# Mutating a minibinder against an HTH MarR-type protein

The target is an HTH MarR-type domain-containing protein from Bacillaceae.

Target sequence: MERYQQLFHELSMVHKPYIDQLNEILGRYALNRPQWTIMYILFNYGPHTLVEISKYQSIEKPAITRTVNSLEQQGYIQSFSSSDKRKKNIQLTAKGEKQYKVVRSEIDEFQIGKLIGITTDEQEQFLNILERIKQNFNE

Starting binder: GPYAGLSSSERAQLEHYRKRGQEAKYQLALRMFQEAAAERAARGLDPDDDYDDDESDGLNPGPQFYPKLDAAERAYRAQ

Structure prediction before any mutation:
């Protein structure tokens, strides 16, 4: 197996157990990955329109709308209108921010645990490599 | 002012960074949003309209730029 073939194979072998275990954590909080991703965006980057969120997820707007509606029913997000009432911004509620922090803490412990024995310098190098690979997909 | 031509979500995101004291994120995002606003104005586009993904060339600096914002904040805190 060529080195480049092995590299992409190992990325897949890391990705699957990561996603499976992340889903287990989220499931304990009655969340799925699309819901978590929206909460993550809103917590880290502030209010967004549904169109902006669909670009992040690369998912059609109706699927994002269903996820947003579910989060609204749980009380984790709310919408507010700007001057253009055709476009609504969504943001975390106080309940949503509190829940995000609880779930984030468990996910932090999970992620840190999978990085045991990997130095901060190695992690920074890996971030740079990943960013460069991502750029090659956008050429 | 500095928010001229910005969309409603762009303004709300800037206020989110400001309220959290995320100065490096705020300054980088402000520059990116002002560049997008200038490009939209040059084309006669409404800042709150939807644009194609193929128009990511500065009309709509969305989530694909979050790594740059995160890196800027990390670098600022390391000073």
């Amino acid at each position: 197996m060529e080195r480049y073939q092995q590299l992409f194979h190992e990325l897949s072998m890391v990705h699957k157990p990561y996603i499976d275990q992340l889903n287990e954590i989220l499931g304990r909080y009655a969340l799925n990955r699309p819901q978590w991703t929206i909460m993550y965006i809103l917590f880290n980057y502030g209010p967004h329109t549904l169109v902006e969120i669909s670009k992040y997820q690369s998912i059609e707007k109706p699927a994002i709308t269903r996820t947003v509606n579910s989060l609204e029913q749980q009380g984790y997000i709310q919408s507010f209108s700007s001057s253009d009432k055709r476009k609504k911004n969504i943001q975390l509620t106080a309940k949503g921010e509190k829940q995000y922090k609880v779930v984030r803490s468990e996910i932090d412990e999970f992620q840190i645990g999978k990085l045991i024995g990997i130095t901060t310098d190695e992690q920074e190098q890996f971030l740079n490599i990943l960013e460069r690979i991502k750029q090659n997909f956008n050429e | 002012g500095p928010y001229a031509g910005l969309s409603s979500s762009e303004r709300a995101q800037l206020e989110h960074y400001r309220k959290r004291g995320q100065e490096a994120k705020y300054q980088l995002a402000l520059r990116m949003f002002q560049e997008a606003a200038a490009e939209r104005a040059a084309r006669g586009l409404d800042p709150d309209d939807d644009y194609d993904d193929d128009e990511s060339d500065g009309l709509n600096p969305g989530p694909q730029f979050y790594p740059k914002l995160d890196a800027a904040e990390r670098a600022y805190r390391a000073q």

Every structure and binding outcome here is a computer prediction, not a measurement.

## The binder's first and fourth helices

Q: Is the effect of the binder mutations S8E and P67K on predicted affinity positive, negative, or null?

A: Positive, and this candidate becomes the current lead. In helix 1, E8 keeps serine's contacts with target S82 and N89 and adds hydrogen bonds to the side chain and backbone of S82, plausibly through its longer reach. In helix 4, where proline only grazed the target, K67 forms a salt bridge with target E131. Either mutation could be responsible.

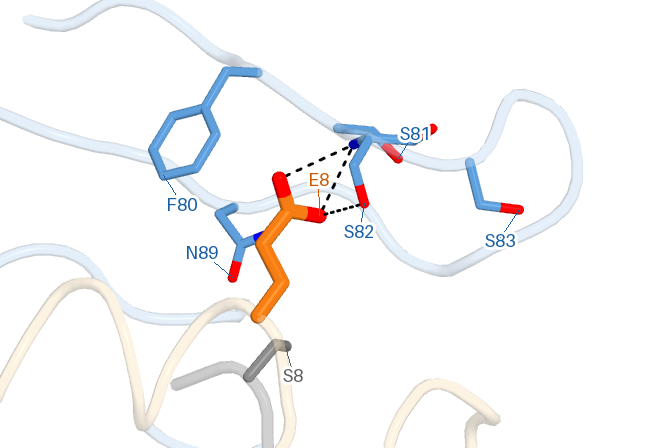
S8E near target S82 and N89, with the old side chain gray, the new one orange and target residues blue. Only one of the repeated predictions is pictured each time, with dashes for its possible hydrogen bonds; the text goes by what most predictions agree on, which may be fewer bonds.

Q: Is the variant with H16R and R20N worth pursuing for binding?

A: No, it is predicted to bind far worse. R16 keeps histidine's hydrogen bond to the target's F43 backbone and gains a salt bridge with target E97, but stops packing on target Y45. The shorter N20 loses arginine's hold on F43 entirely.

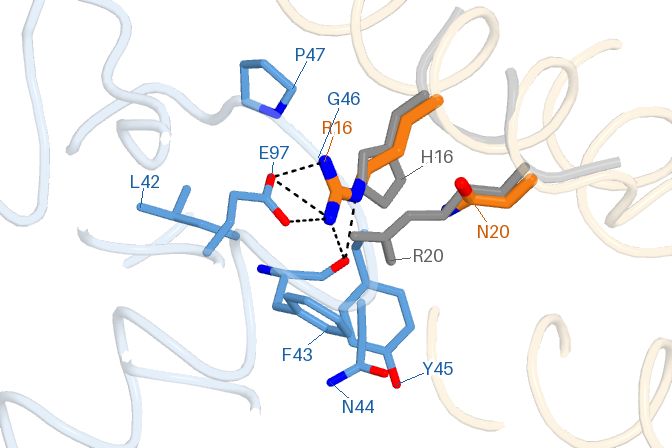
H16R and R20N near target F43, Y45 and E97.

Q: Would dropping the candidate with D50W, P63E and D70V mean missing a better binder?

A: No, drop it; predicted binding falls sharply. In the binder's acidic loop, W50 cannot keep aspartate's salt bridge with target K61. In helix 4, E63 only brushes target Y56, where proline packed, and V70 loses both the hydrogen bond and the packing with target Y45.

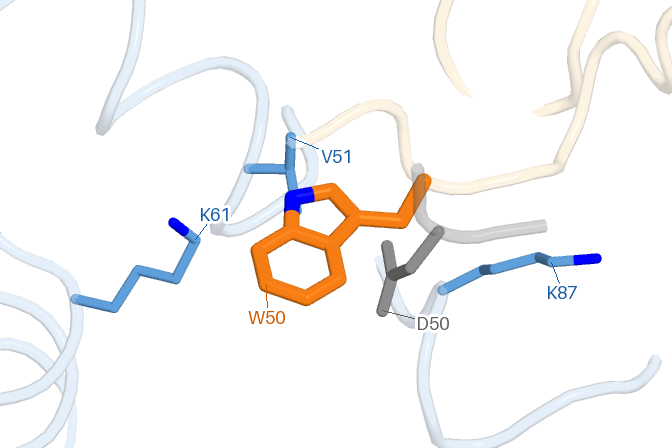
D50W near target V51, K61 and K87.

Q: Do A12L, K25I and Q64L together have a positive, negative, or null effect on affinity?

A: Negative, in the prediction. L12 extends alanine's contact with target P47 to F80 and N89, but I25, in helix 2, loses lysine's hydrogen bond to the target's N44 backbone. Position 64 loses only a faint contact. Extra packing does not guarantee a better design.

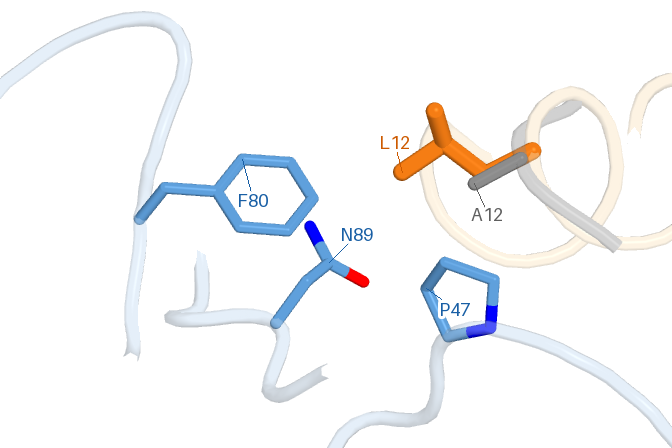
A12L near target P47, F80 and N89.

Q: Is the variant with Q64I, Y66F and K67A worth pursuing?

A: No, its modelled binding is weaker. F66 still lies against target Y45, H48 and Y56 and adds I41, but lacks the hydroxyl that bonded to H48. A67 gives up the salt bridge with target E131, and I64 loses glutamine's light touch there.

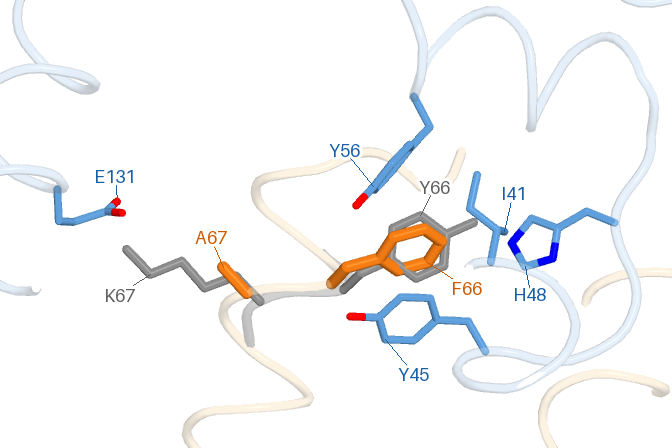
Y66F and K67A near target Y45, H48, Y56 and E131.

Q: If the candidate with S56A and Y66F leaves the panel, is a better binder lost?

A: No, predicted binding declines. Binder position 56 has no lasting target contact as either serine or alanine, while F66 again loses the hydrogen bond to target H48. That suggests the tyrosine hydroxyl matters, although S56A could affect the binder's own fold.

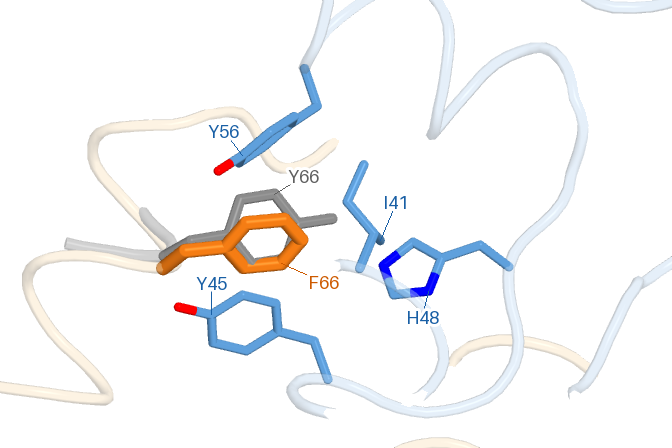
Y66F near target I41, Y45, H48 and Y56.

## The binder's loops and flanking helices

Q: Is the effect of R20I, D48E and N60Y on affinity positive, negative, or null?

A: Null, with predicted binding about the same, so the current lead stays. I20 loses target F43, and E48 trades packing on target R86 for a faint contact with K87. The loop residue Y60 spreads across target V51, E52 and K55, where asparagine met only K55. Gains and losses may cancel, but binder R20 is evidently not indispensable.

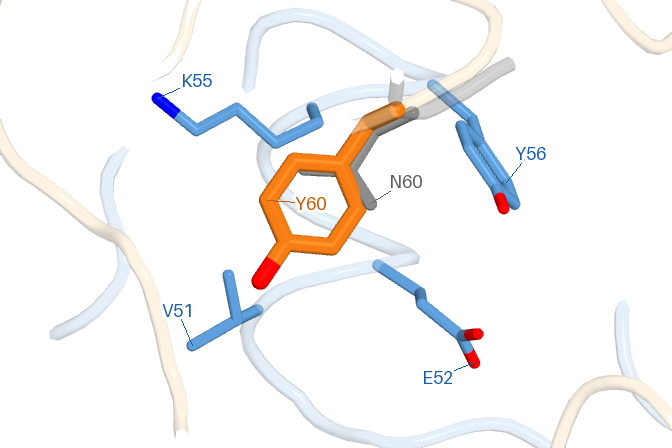
N60Y near target V51, E52 and K55.

Q: Does the variant with Q13F, Y17H and D50E merit pursuing?

A: No, it fares far worse, and no reliable bound arrangement is predicted. In the current lead, Q13 hydrogen-bonds to target E52 and the P47 backbone, which phenylalanine's ring cannot do. Binder Y17 lies against target Y45, and binder D50 pairs with target K61. Without a trustworthy structure, the cause remains open.

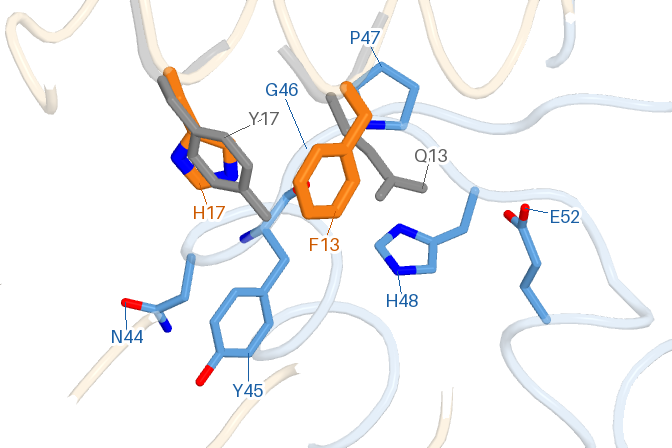
Q13F and Y17H near target Y45, P47, H48 and E52.

Q: Would setting aside the candidate with S9L, D49Q and S56D mean missing a better binder?

A: No, computed binding drops steeply. L9 packs against target P47, H48 and N89 but loses serine's hydrogen bonds to E52 and N89. The neighboring binder E8 also loses its bond to N89, perhaps because the added bulk shifts the helix. Q49 loses a backbone hydrogen bond to target K87, and position 56 still makes no stable contact.

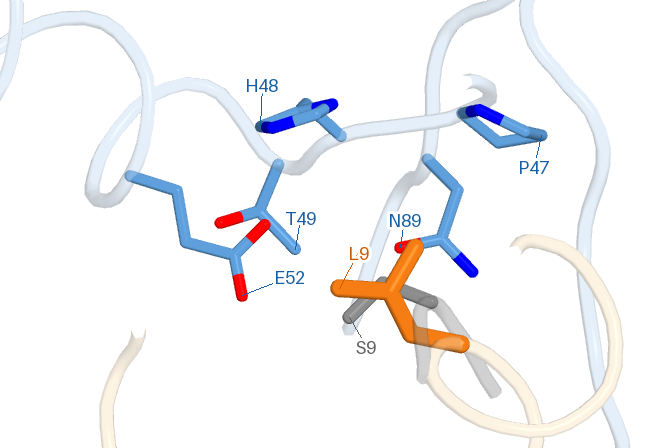
S9L near target P47, H48, E52 and N89.

Q: Is the combined effect of Q13M, D46A and D49N positive, negative, or null?

A: Strongly negative for predicted affinity. M13 rests against target P47 and H48 without glutamine's hydrogen bonds. A46 loses a salt bridge with target R86, and N49 loses the backbone bond to target K87. Binder E8 also sheds its hydrogen bonds, so the disruption extends beyond the mutated sites.

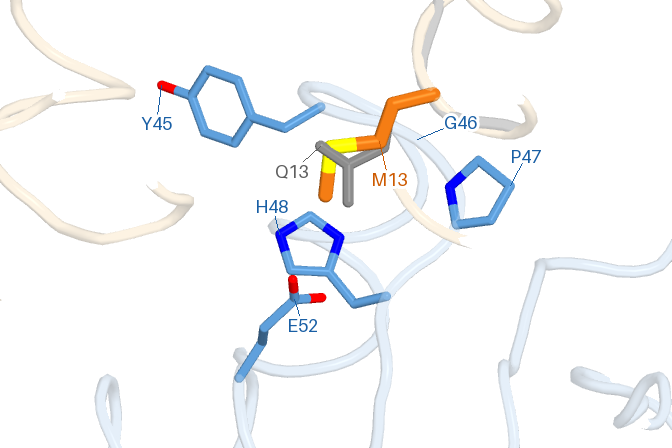
Q13M near target P47, H48 and E52.

Q: Is the variant with H16L and Y66L worth pursuing for binding?

A: No, the prediction is far worse and yields no dependable complex. In the current lead, both residues pack against target Y45, with H16 bonding to the target's F43 backbone and Y66 to target H48. Leucine offers neither a ring nor a polar group, a plausible explanation.

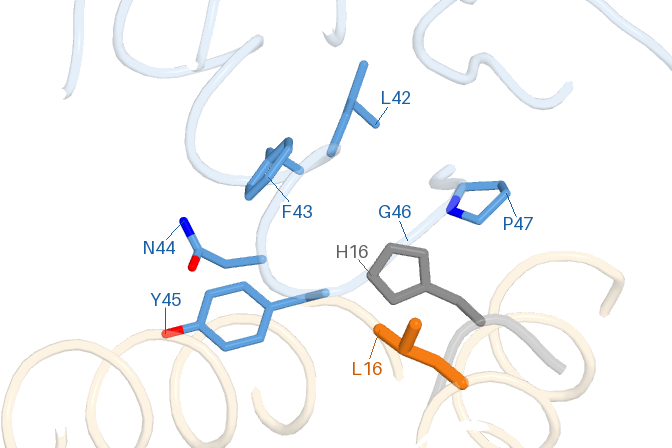
H16L near target F43, Y45 and G46, with the variant laid onto the earlier design's pose.

Q: Suppose the candidate with P47S and D70G is dropped. Is a better binder missed?

A: No, expected binding is much weaker. S47 loses only proline's glancing contact with target K87, but G70 gives up aspartate's hydrogen bond and packing with target Y45. Glycine may also loosen helix 4. New salt bridges to target K55 and K61 do not compensate.

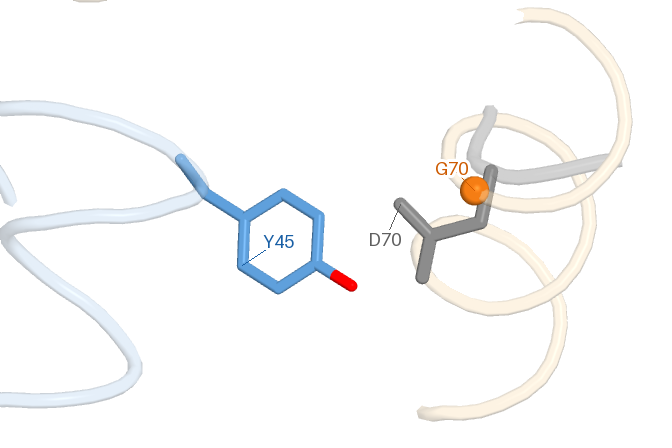
D70G near target Y45.

## The target's surfaces around K55 and P47

Q: Do Q22E and N60L have a positive, negative, or null effect on affinity?

A: Positive, as modelled, and this becomes the current lead. L60 keeps asparagine's contact with target K55 and adds V51, a natural partner for a nonpolar side chain. E22, in a loop, only brushes target N44, where glutamine had no lasting contact. Leucine is the likelier contributor, though it is not tested alone.

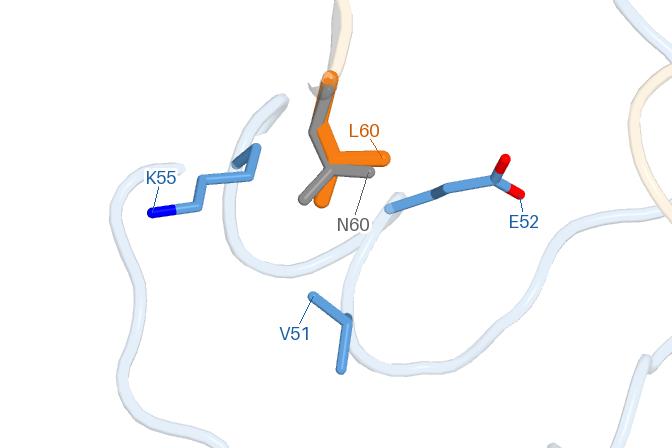
N60L near target V51, E52 and K55.

Q: Is the variant with S9E, A12F and E22P one to pursue?

A: No, it is predicted to bind much more weakly. E9 leaves target E52 and N89 to bond with S82 and K87, while binder E8 loses its hydrogen bonds to target S82 and N89. F12 reaches beyond target P47 to F80 and N89, and P22 loses the faint contact with target N44. The larger residues may displace the start of helix 1.

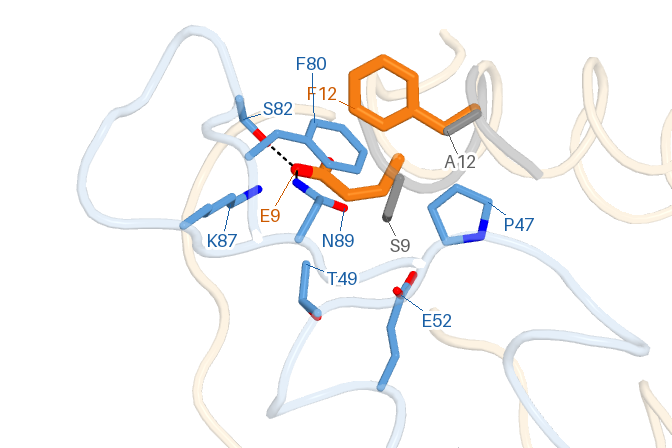
S9E and A12F near target P47, E52, F80, S82, K87 and N89.

Q: Would removing the candidate with S9A, R20Q and D53S cost the panel a better binder?

A: No, predicted binding declines sharply. A9 is small but has no hydroxyl, and the hydrogen bonds to target E52 and N89 disappear. Q20 loses target F43, and S53, in helix 3, loses a salt bridge with target K55.

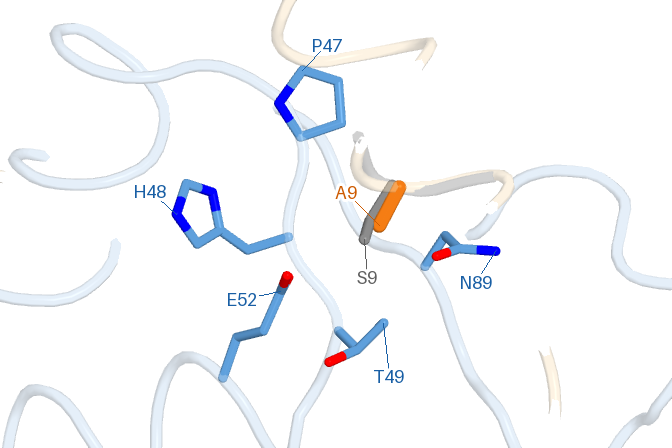
S9A near target P47, T49, E52 and N89.

Q: Is the effect of A12I, K25N and D48A on affinity positive, negative, or null?

A: Strongly negative, with no credible complex predicted. The original residues meet target P47, the N44 backbone and R86, respectively. Branched isoleucine might crowd P47, and the shorter residues might fall short of their partners, but no reliable contacts are available to confirm this.

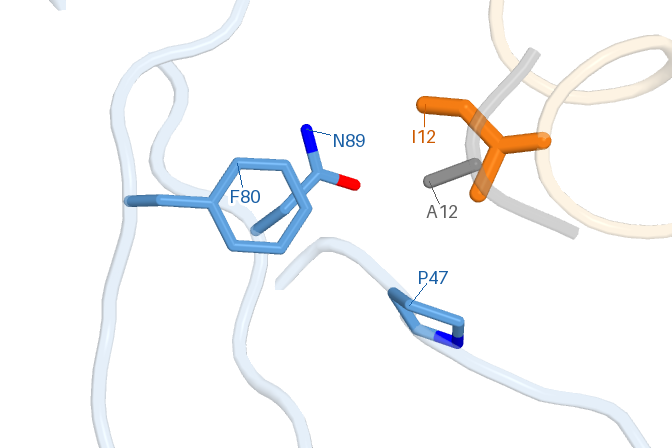
A12I near target P47, F80 and N89.

Q: Is the variant with M32K, G58E and P63L worth pursuing for binding?

A: Yes, it is predicted to bind better and becomes the current lead. L63 packs against target Y56, which proline was by now only grazing, and leucine suits that aromatic surface. E58 lightly touches target K55, and replacing glycine may steady helix 3. Position 32 has no stable target contact before or after. The credit cannot be divided among them.

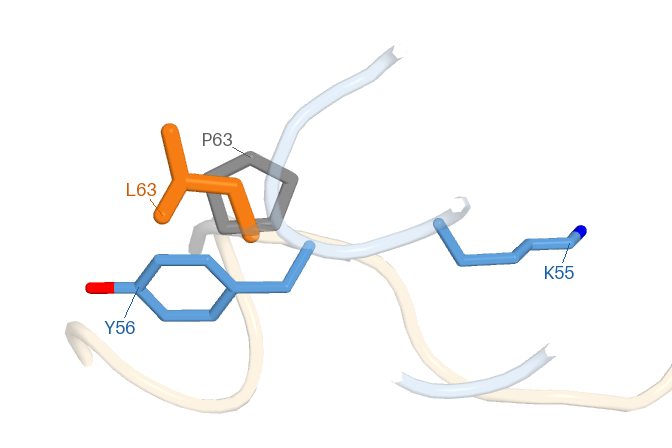
P63L near target K55 and Y56.

## The whole interface

This last lead is the best overall, carrying S8E, Q22E, M32K, G58E, N60L, P63L and P67K. It has a confidently modelled interface and is predicted to bind far better than the starting design.

Final binder: GPYAGLSESERAQLEHYRKRGEEAKYQLALRKFQEAAAERAARGLDPDDDYDDDESDELLPGLQFYKKLDAAERAYRAQ

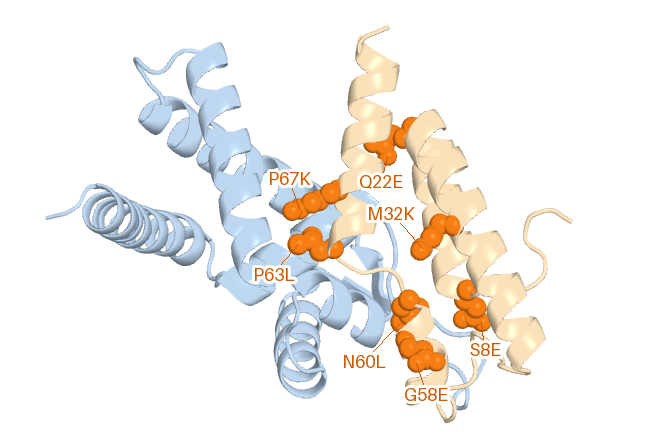
The final complex, with the target pale blue, the binder pale orange and side chains that differ from the start as orange spheres.

Since every candidate combines mutations, preferences at single positions are inferences. Along binder helix 1, the predictions favor hydrogen-bonding side chains: E8 for target S82 and N89, S9 and Q13 for target E52, and H16 and Y17 for the target's backbone at F43 and Y45. Small A12 fits beside target P47, and long K25 reaches the target's N44 backbone. Binder R20 appears more negotiable.

In helix 4, they favor Y66 with its hydroxyl toward target H48, and D70 against target Y45. Leucines at binder positions 60 and 63 suit target V51, K55 and Y56, while the loop aspartates D46, D48 and D50 complement target R86 and K87. Binder K67 is less certain, since it ends up near the like-charged target K134 without its earlier salt bridge.

The predictions argue against bulk at binder positions 9 and 12, against stripping acidic groups from the loop, and against replacing the hydrogen-bonding residues at 9, 13, 16, 25, 66 and 70 with nonpolar ones.